The starting design is a 70-residue minibinder that rests its first and third helices against a CRP/FNR family anaerobic regulatory protein from Bacillales.

Target: MTALSARRFVDYFQPEQLKRLSSLMTPKRVQSGTNLFQDKEQADYLYFIHEGIVKIFNNTESGEEIALSLKYAGDMVGDPCTLSPPFQWSNAVTLTDALLGVIRKEELEALMLRHPDLALRFIQWLSVNQRILETKVRDLLVYGKTGALASTLIRLCNTCGRETEEGILIPTRLTNQDLANFIGATRESVNRMLSRMKRENILSMRSGRLIIHDLNRLREFCHCDGRCPGNVCVL

Starting design: SRRRRRRELFAEAFYYMMLAKPKGKLDKKHNKEIKKLMKALEEISKDDDEEDKENAKYFMRFLKKYLDQQ

Co-folded model of the target and the binder:
Amino acid sequence: MTALSARRFVDYFQPEQLKRLSSLMTPKRVQSGTNLFQDKEQADYLYFIHEGIVKIFNNTESGEEIALSLKYAGDMVGDPCTLSPPFQWSNAVTLTDALLGVIRKEELEALMLRHPDLALRFIQWLSVNQRILETKVRDLLVYGKTGALASTLIRLCNTCGRETEEGILIPTRLTNQDLANFIGATRESVNRMLSRMKRENILSMRSGRLIIHDLNRLREFCHCDGRCPGNVCVL
Amino acid sequence: SRRRRRRELFAEAFYYMMLAKPKGKLDKKHNKEIKKLMKALEEISKDDDEEDKENAKYFMRFLKKYLDQQ
């Protein structure tokens, strides 16, 4: 297996539908660390990622980060329809330099009204995203912190993993704090869990990137039998 | 208008980028339209607007990559 490939937003649409979507896009180049939107902002836009990585997250009232997902080239960020209240419910920040296709929500809504087949593809995409989120919640409630970490690493492998001679390379640079934010743990707790996994040769670190050597051992921490629907066990 | 024409050209470039994402390649049937698009983008790449120029250069590199792979 040369590269693990999760389904992206683009994979839900036919070429004709992609052409209609592209006609609404305005290019926007942004640097790493750019906020695309923040919680409670007016939700007027969607952002298609042509290049780059975007983190979706929230903060608790005490200021701790809750990381919700990572979005890669080929994904869409934002709500396709106006909701009530019409504000953002999360934050989106670029982790890399990015090239985005910016879509006005009003124009997308008009397009979907003219083309109900397009709207159905959006519904399908959103339904899968909901299922992904539900399984991530299960992970957090059921597996304990070590199992939740293992599940997050498996999801990263499925989302962006690249097969190499040494194992599955996770090309996204993620700190122990980043991983902690995905599972509601402390950085120190993640450090201890990763150190154990390194000692057991389950994974290693190369140039700030994780390489997974033993995916089956990770599955044991979270009782995963490898039978998850392929489009759901992603981050 | 000049601004509308640029938006349409960038939209066409986005289409090919989206179409290529799943497999990292484009069907040869698009070559004629892509060459036309690249000529139009080249004119923009020589313009005064820094953002449009940067975007045009990026799209040209992307499209050239796929033409060269054929």

On the binder's first helix, Met18 sits among target Val10, Leu18, Ser22, Met25, Phe48 and His50, while Phe14 covers target Met25, Thr26, Pro27, His50 and Gly101. The third helix sets Asn55, Tyr58 and Phe59 against a strand surface formed by target Pro27, Arg29, Glu51 and Leu99.

All structures and binding effects here are computed, not measured. Each mutant carries one or more swaps in the best binder so far, called the incumbent.

Does Lys21 to Ala make a better or a worse binder?

Result: Neither; predicted binding stays comparable. Lysine hydrogen-bonds to the backbone of target His50 and touches target Ala73, whereas alanine makes no lasting contact. New contacts from the third helix may offset the loss. The starting design remains the incumbent.

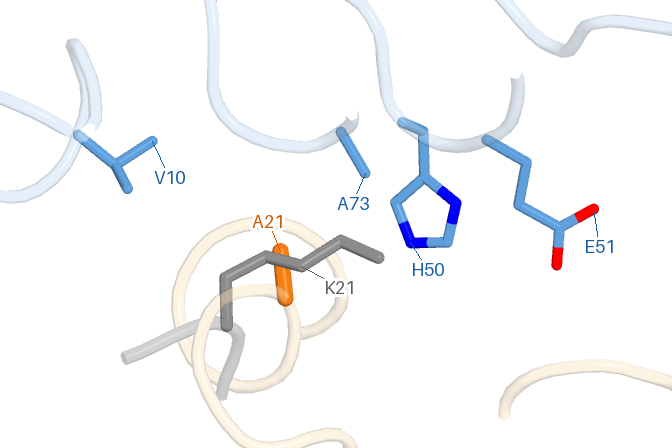
Lys21 to Ala near target His50 and Ala73, with the old side chain gray, the new one orange and target residues blue. Each close-up shows one of several predicted models, with close polar atoms joined by dashes; the text counts only contacts that most of the models share.

What happens to binding with Ala11 to Lys and Phe62 to Leu?

Result: It is predicted to improve. Position 11 trades a backbone hydrogen bond to target Ser22 for a bond to the backbone of target Ser23. Leu62 meets target Glu51, where phenylalanine had no stable partner, and binder Asn55 and Tyr58 gain interactions with target Arg29. Either swap could be responsible, and both carry forward.

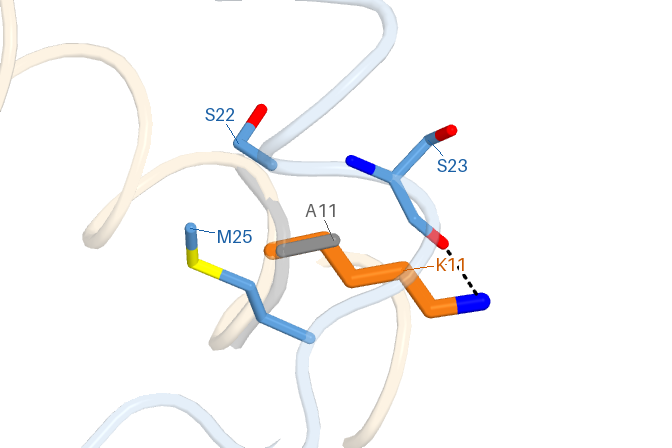
Ala11 to Lys beside target Ser22, Ser23 and Met25.

Gain, loss or no change from Phe14 to Ile and Glu54 to Asn?

Result: A large predicted loss. Ile14 picks up target Ser22 but gives up target Thr26, Pro27 and Gly101, and Asn54 scarcely reaches target Arg29, which glutamate touched. Lost coverage and lost charge attraction may both contribute.

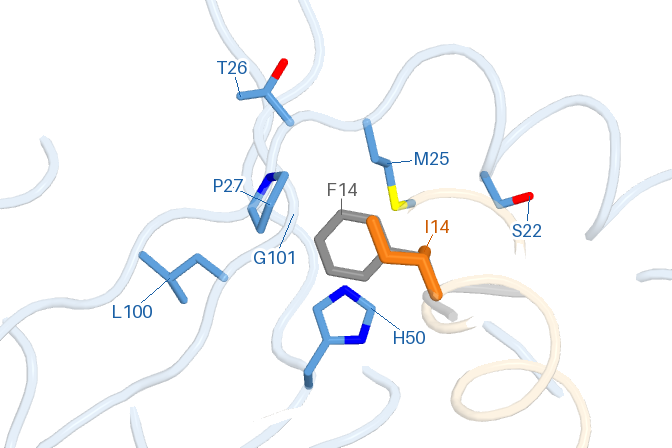
Phe14 to Ile near target Met25, Pro27 and His50.

How does Met18 to Leu with Pro22 to Gly compare with the incumbent?

Result: It is expected to underperform badly. Leucine keeps most of methionine's partners but misses target Val10, and glycine only grazes target Val10 and Asp11, where proline rested. Both swaps thin the packing around target Val10, a possible cause.

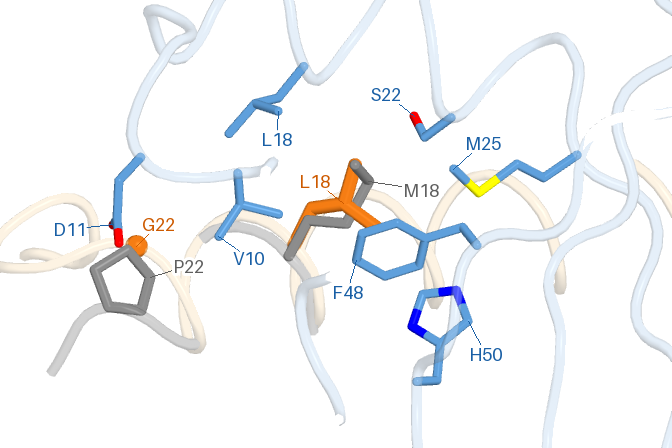
Met18 to Leu and Pro22 to Gly near target Val10, Asp11 and Phe48.

Are Met18 to Glu and Leu19 to Ala a gain, a loss or a wash?

Result: A large computed loss. The mutant cannot be placed reliably, so its contacts are unknown. Glutamate would bring a charge into methionine's largely hydrophobic pocket, and alanine might lose leucine's contact with target Pro15.

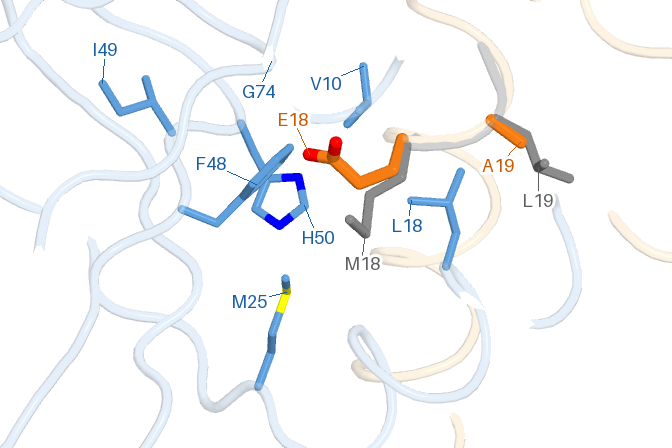
Met18 to Glu and Leu19 to Ala, laid onto the incumbent's pose near target Val10, Leu18 and Phe48.

Is there any binding penalty from Tyr15 to Glu and Phe59 to Leu?

Result: Yes, a heavy predicted penalty. In the incumbent, Tyr15 lies against target Leu18 and Lys19, and Phe59 against target Pro27 and Leu99. Removing both rings may loosen both helices, but no dependable pose emerges to show it.

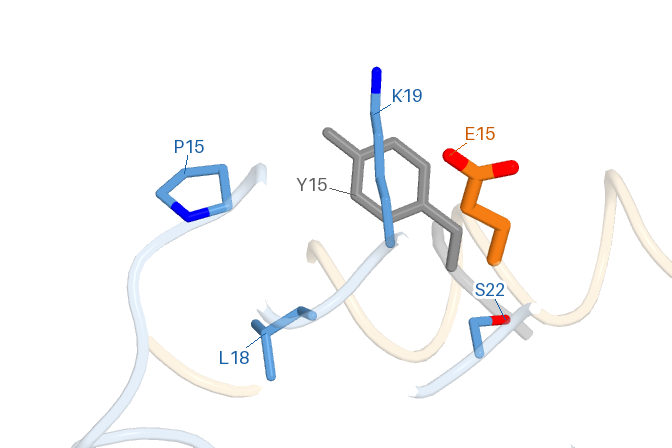
Tyr15 to Glu beside target Leu18 and Lys19.

Does Phe59 to Ala make the binder better or worse?

Result: Far worse, by prediction. Alanine leaves target Pro27 and Leu99, and binder Phe10 and Phe14 also shed contacts. This lone swap suggests that the ring both covers a hydrophobic patch and helps seat the first helix.

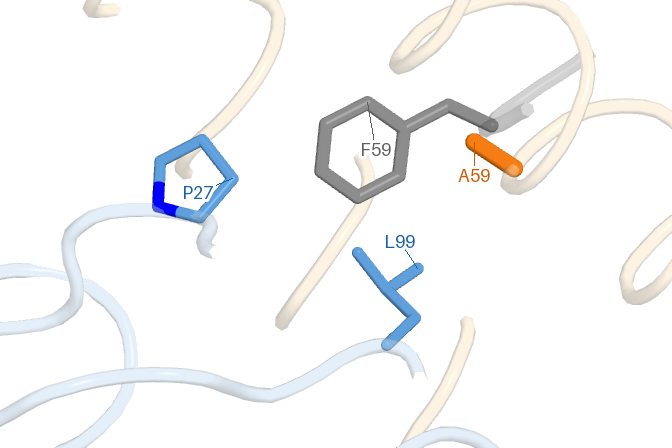
Phe59 to Ala beside target Pro27 and Leu99.

What happens to binding with Glu51 to Trp and Asn55 to Ser?

Result: Modelled binding gets much weaker. Binder Glu51 only brushes target Arg29, while Asn55 hydrogen-bonds to that arginine and touches target Pro27. The mutant's placement is uncertain; serine may be too short, or tryptophan too bulky.

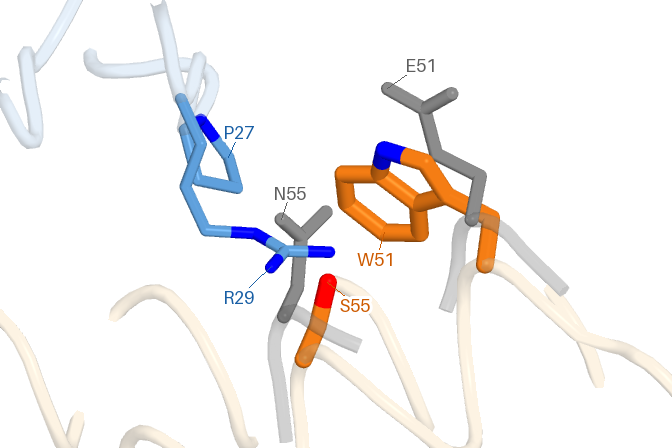
Glu51 to Trp and Asn55 to Ser near target Pro27 and Arg29.

Gain, loss or no change from Glu54 to Val and Tyr58 to Val?

Result: A predicted loss. Val54 still touches target Arg29, though without a complementary charge. Val58 loses tyrosine's hydrogen bond to target Glu51 and hardly reaches target Arg29 and Leu99. The contacts change more at position 58, but neither swap is tested alone.

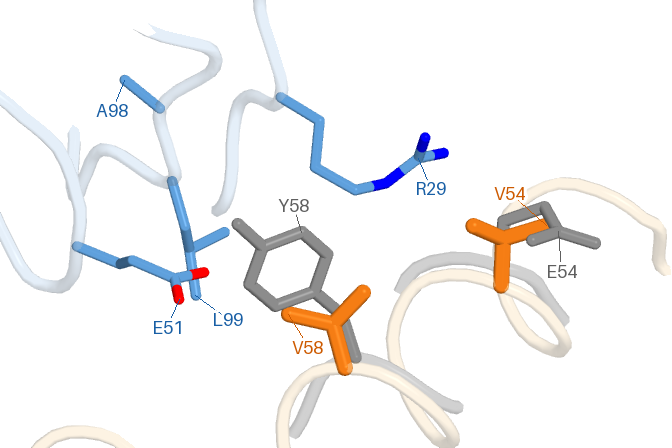
Glu54 to Val and Tyr58 to Val near target Arg29, Glu51 and Leu99.

How does Met18 to Leu with Lys21 to Pro fare against the incumbent?

Result: It is predicted to fall far short. Met18 occupies the pocket and Lys21 touches target Val10, Ala73 and Gly74, but their replacements cannot be positioned with confidence. Proline may distort the helix, and branched leucine may fit less well.

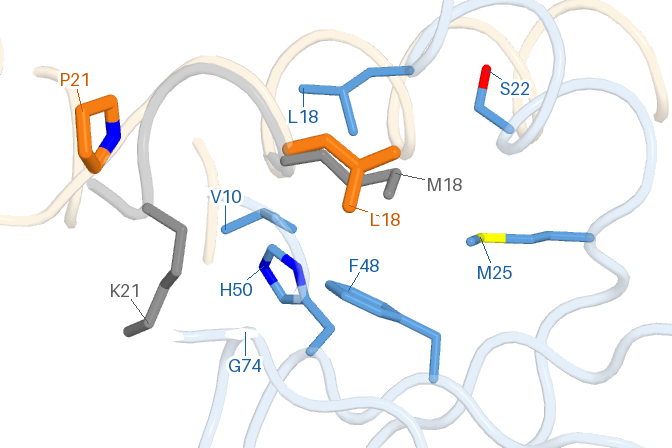
Met18 to Leu and Lys21 to Pro near target Val10, Phe48 and Gly74.

Lys11 to Val with Phe14 to Ile: gain, loss or wash?

Result: A large predicted loss. Valine touches target Ser22 and Ser23 but lacks lysine's hydrogen bond, and Ile14 again misses target Thr26, Pro27 and Gly101. New bonds from binder Arg7 to the target backbone do not rescue it. Ile14 now looks suspect, though it is never isolated.

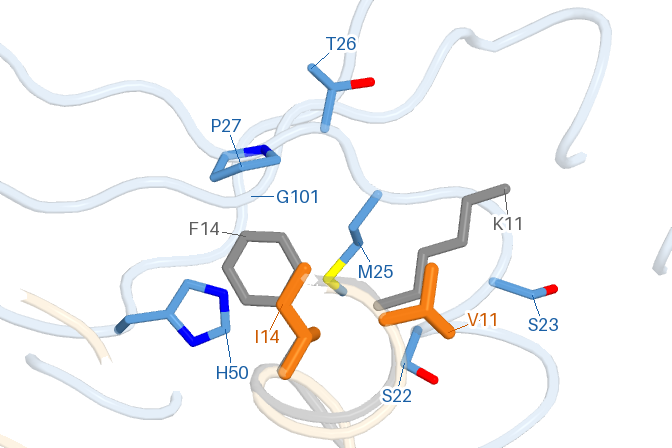
Lys11 to Val and Phe14 to Ile near target Ser23, Met25 and Pro27.

Is there any penalty from Lys11 to Gln?

Result: None is predicted, and no bonus either. Glutamine keeps the bond to the backbone of target Ser23 and adds one to that of target Met25. Binder Arg61 loses its salt bridge to target Glu51, perhaps cancelling the benefit. Lys11 stays.

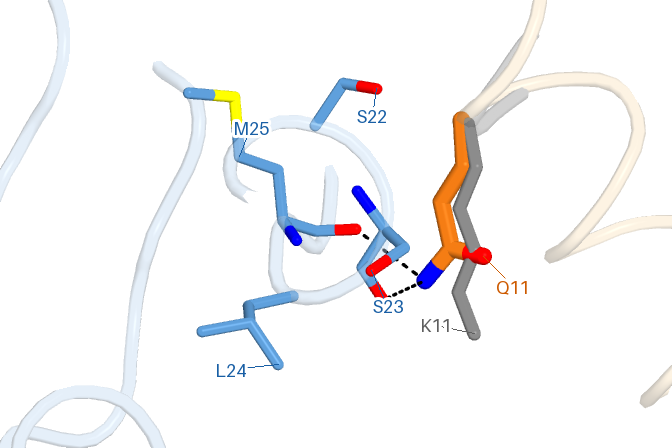
Lys11 to Gln beside target Ser22, Ser23 and Met25.

Do Glu51 to Asp and Asn55 to Lys make a better or a worse binder?

Result: A much worse one, as modelled. No trustworthy pose is found. Lysine replaces a hydrogen-bond partner of target Arg29 with a like charge, so repulsion is plausible; position 51 had only marginal contact with that arginine.

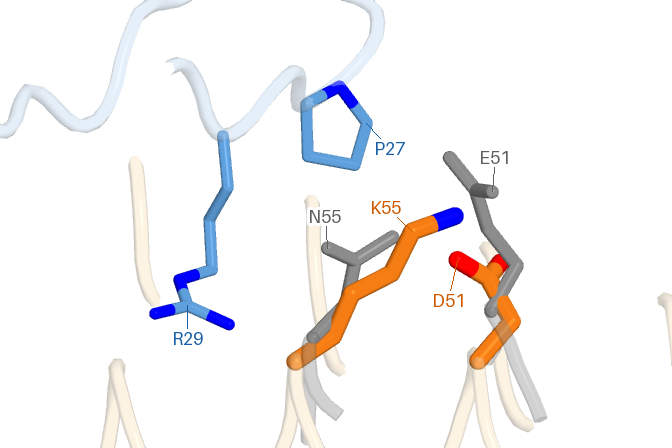
Glu51 to Asp and Asn55 to Lys near target Pro27 and Arg29.

What happens to binding with Lys21 to Ile and Glu51 to Asp?

Result: It is predicted to improve greatly. Isoleucine keeps target Val10, Ala73 and Gly74 and adds target Phe48, extending the hydrophobic contact. Asp51 turns a glancing touch on target Arg29 into a salt bridge. Both carry forward, with their shares of the gain unknown. Asp51's presence here suggests that Lys55 was the earlier problem.

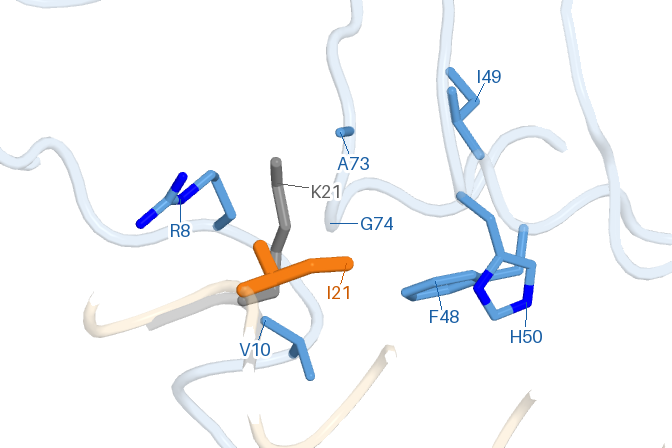
Lys21 to Ile near target Val10, Phe48, Ala73 and Gly74.

Gain, loss or no change from Phe14 to Gln?

Result: A predicted gain. Glutamine gives up target Thr26 and Gly101 but, unlike isoleucine, retains target Pro27. It also hydrogen-bonds to target His50 and the backbone of target Met25, apparently satisfying polar groups that the ring merely covered. Gln14 joins the incumbent.

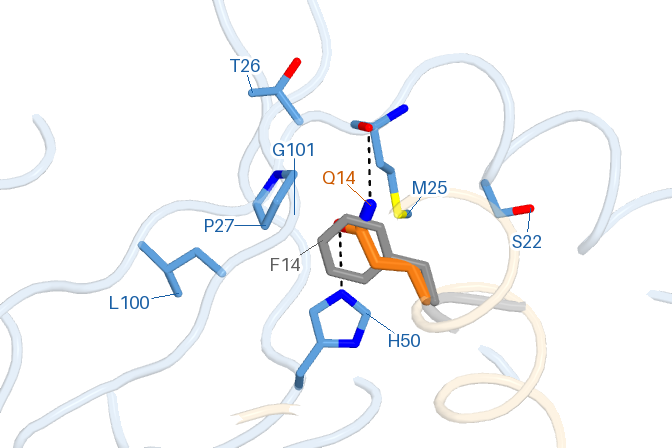
Phe14 to Gln near target Met25, Pro27 and His50.

How does Glu54 to Gln compare with the incumbent?

Result: It is expected to match it. Both side chains lie against target Arg29, suggesting that the charge here is dispensable, at least with binder Asp51 present. Glu54 stays.

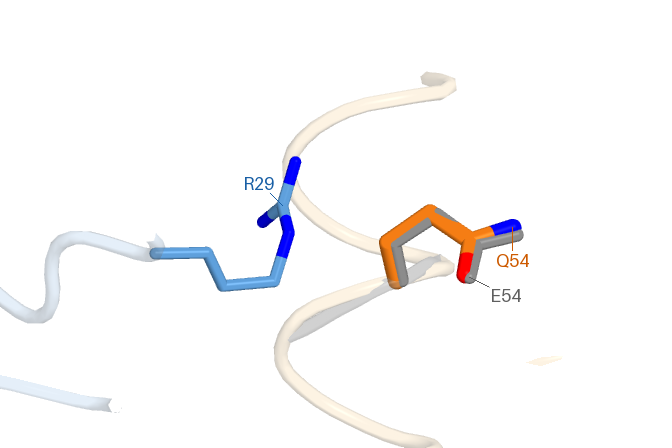
Glu54 to Gln beside target Arg29.

Tyr15 to Trp with Ile21 to Tyr: gain, loss or wash?

Result: A predicted loss. Trp15 keeps tyrosine's partners and hydrogen-bonds to the backbone of target Pro15. Tyr21 bonds to the backbone of target Ala73 but loses target Phe48 and His50, and binder Met17 also leaves that histidine. The lost packing may outweigh the new bonds, and neither swap is kept.

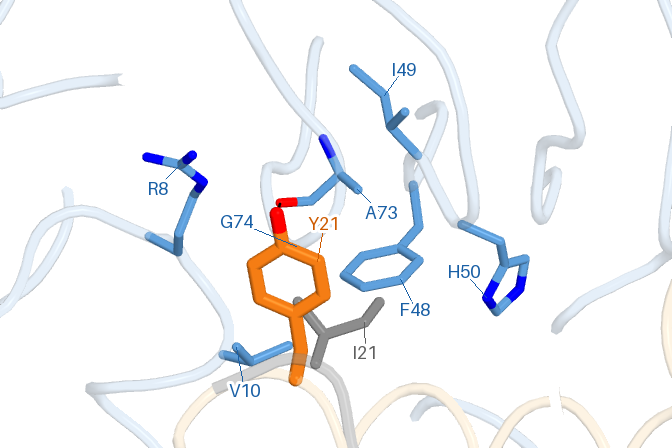
Ile21 to Tyr near target Phe48, His50 and Ala73.

The best design overall carries Ala11 to Lys, Phe14 to Gln, Lys21 to Ile, Glu51 to Asp and Phe62 to Leu. It is predicted to bind far better than the start, with a confidently modelled interface.

Final design: SRRRRRRELFKEAQYYMMLAIPKGKLDKKHNKEIKKLMKALEEISKDDDEDDKENAKYFMRLLKKYLDQQ

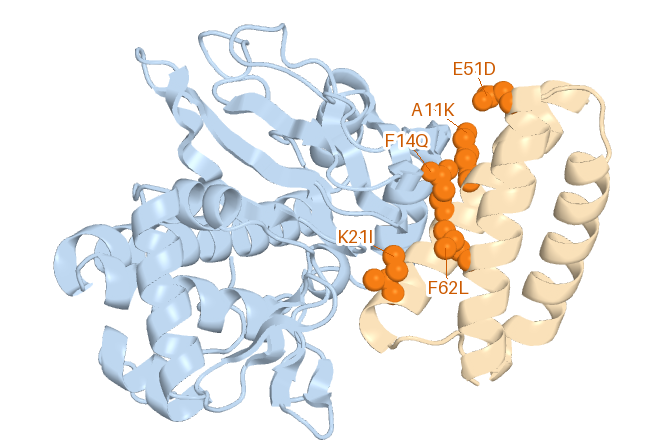
The final complex, with the target pale blue, the binder pale orange and side chains that differ from the start as orange spheres.

On the binder's first helix, the predictions favor hydrophobic Met18 and Ile21 around target Phe48, and Gln14 where it can both pack and hydrogen-bond. Position 11 accepts lysine or glutamine, each reaching the target backbone. On the third helix, they favor Phe59 over target Pro27 and Leu99, Tyr58 bonded to target Glu51, and Asp51 and Asn55 as partners for target Arg29. Position 54 accepts glutamate or glutamine.

The clearest thing to avoid is cutting Phe59 back to alanine. Paired swaps also argue, less directly, against isoleucine at binder position 14, leucine or glutamate at 18, proline or tyrosine at 21, lysine at 55 and valine at 58. Extra hydrogen bonds appear to help only when the important contacts around them survive.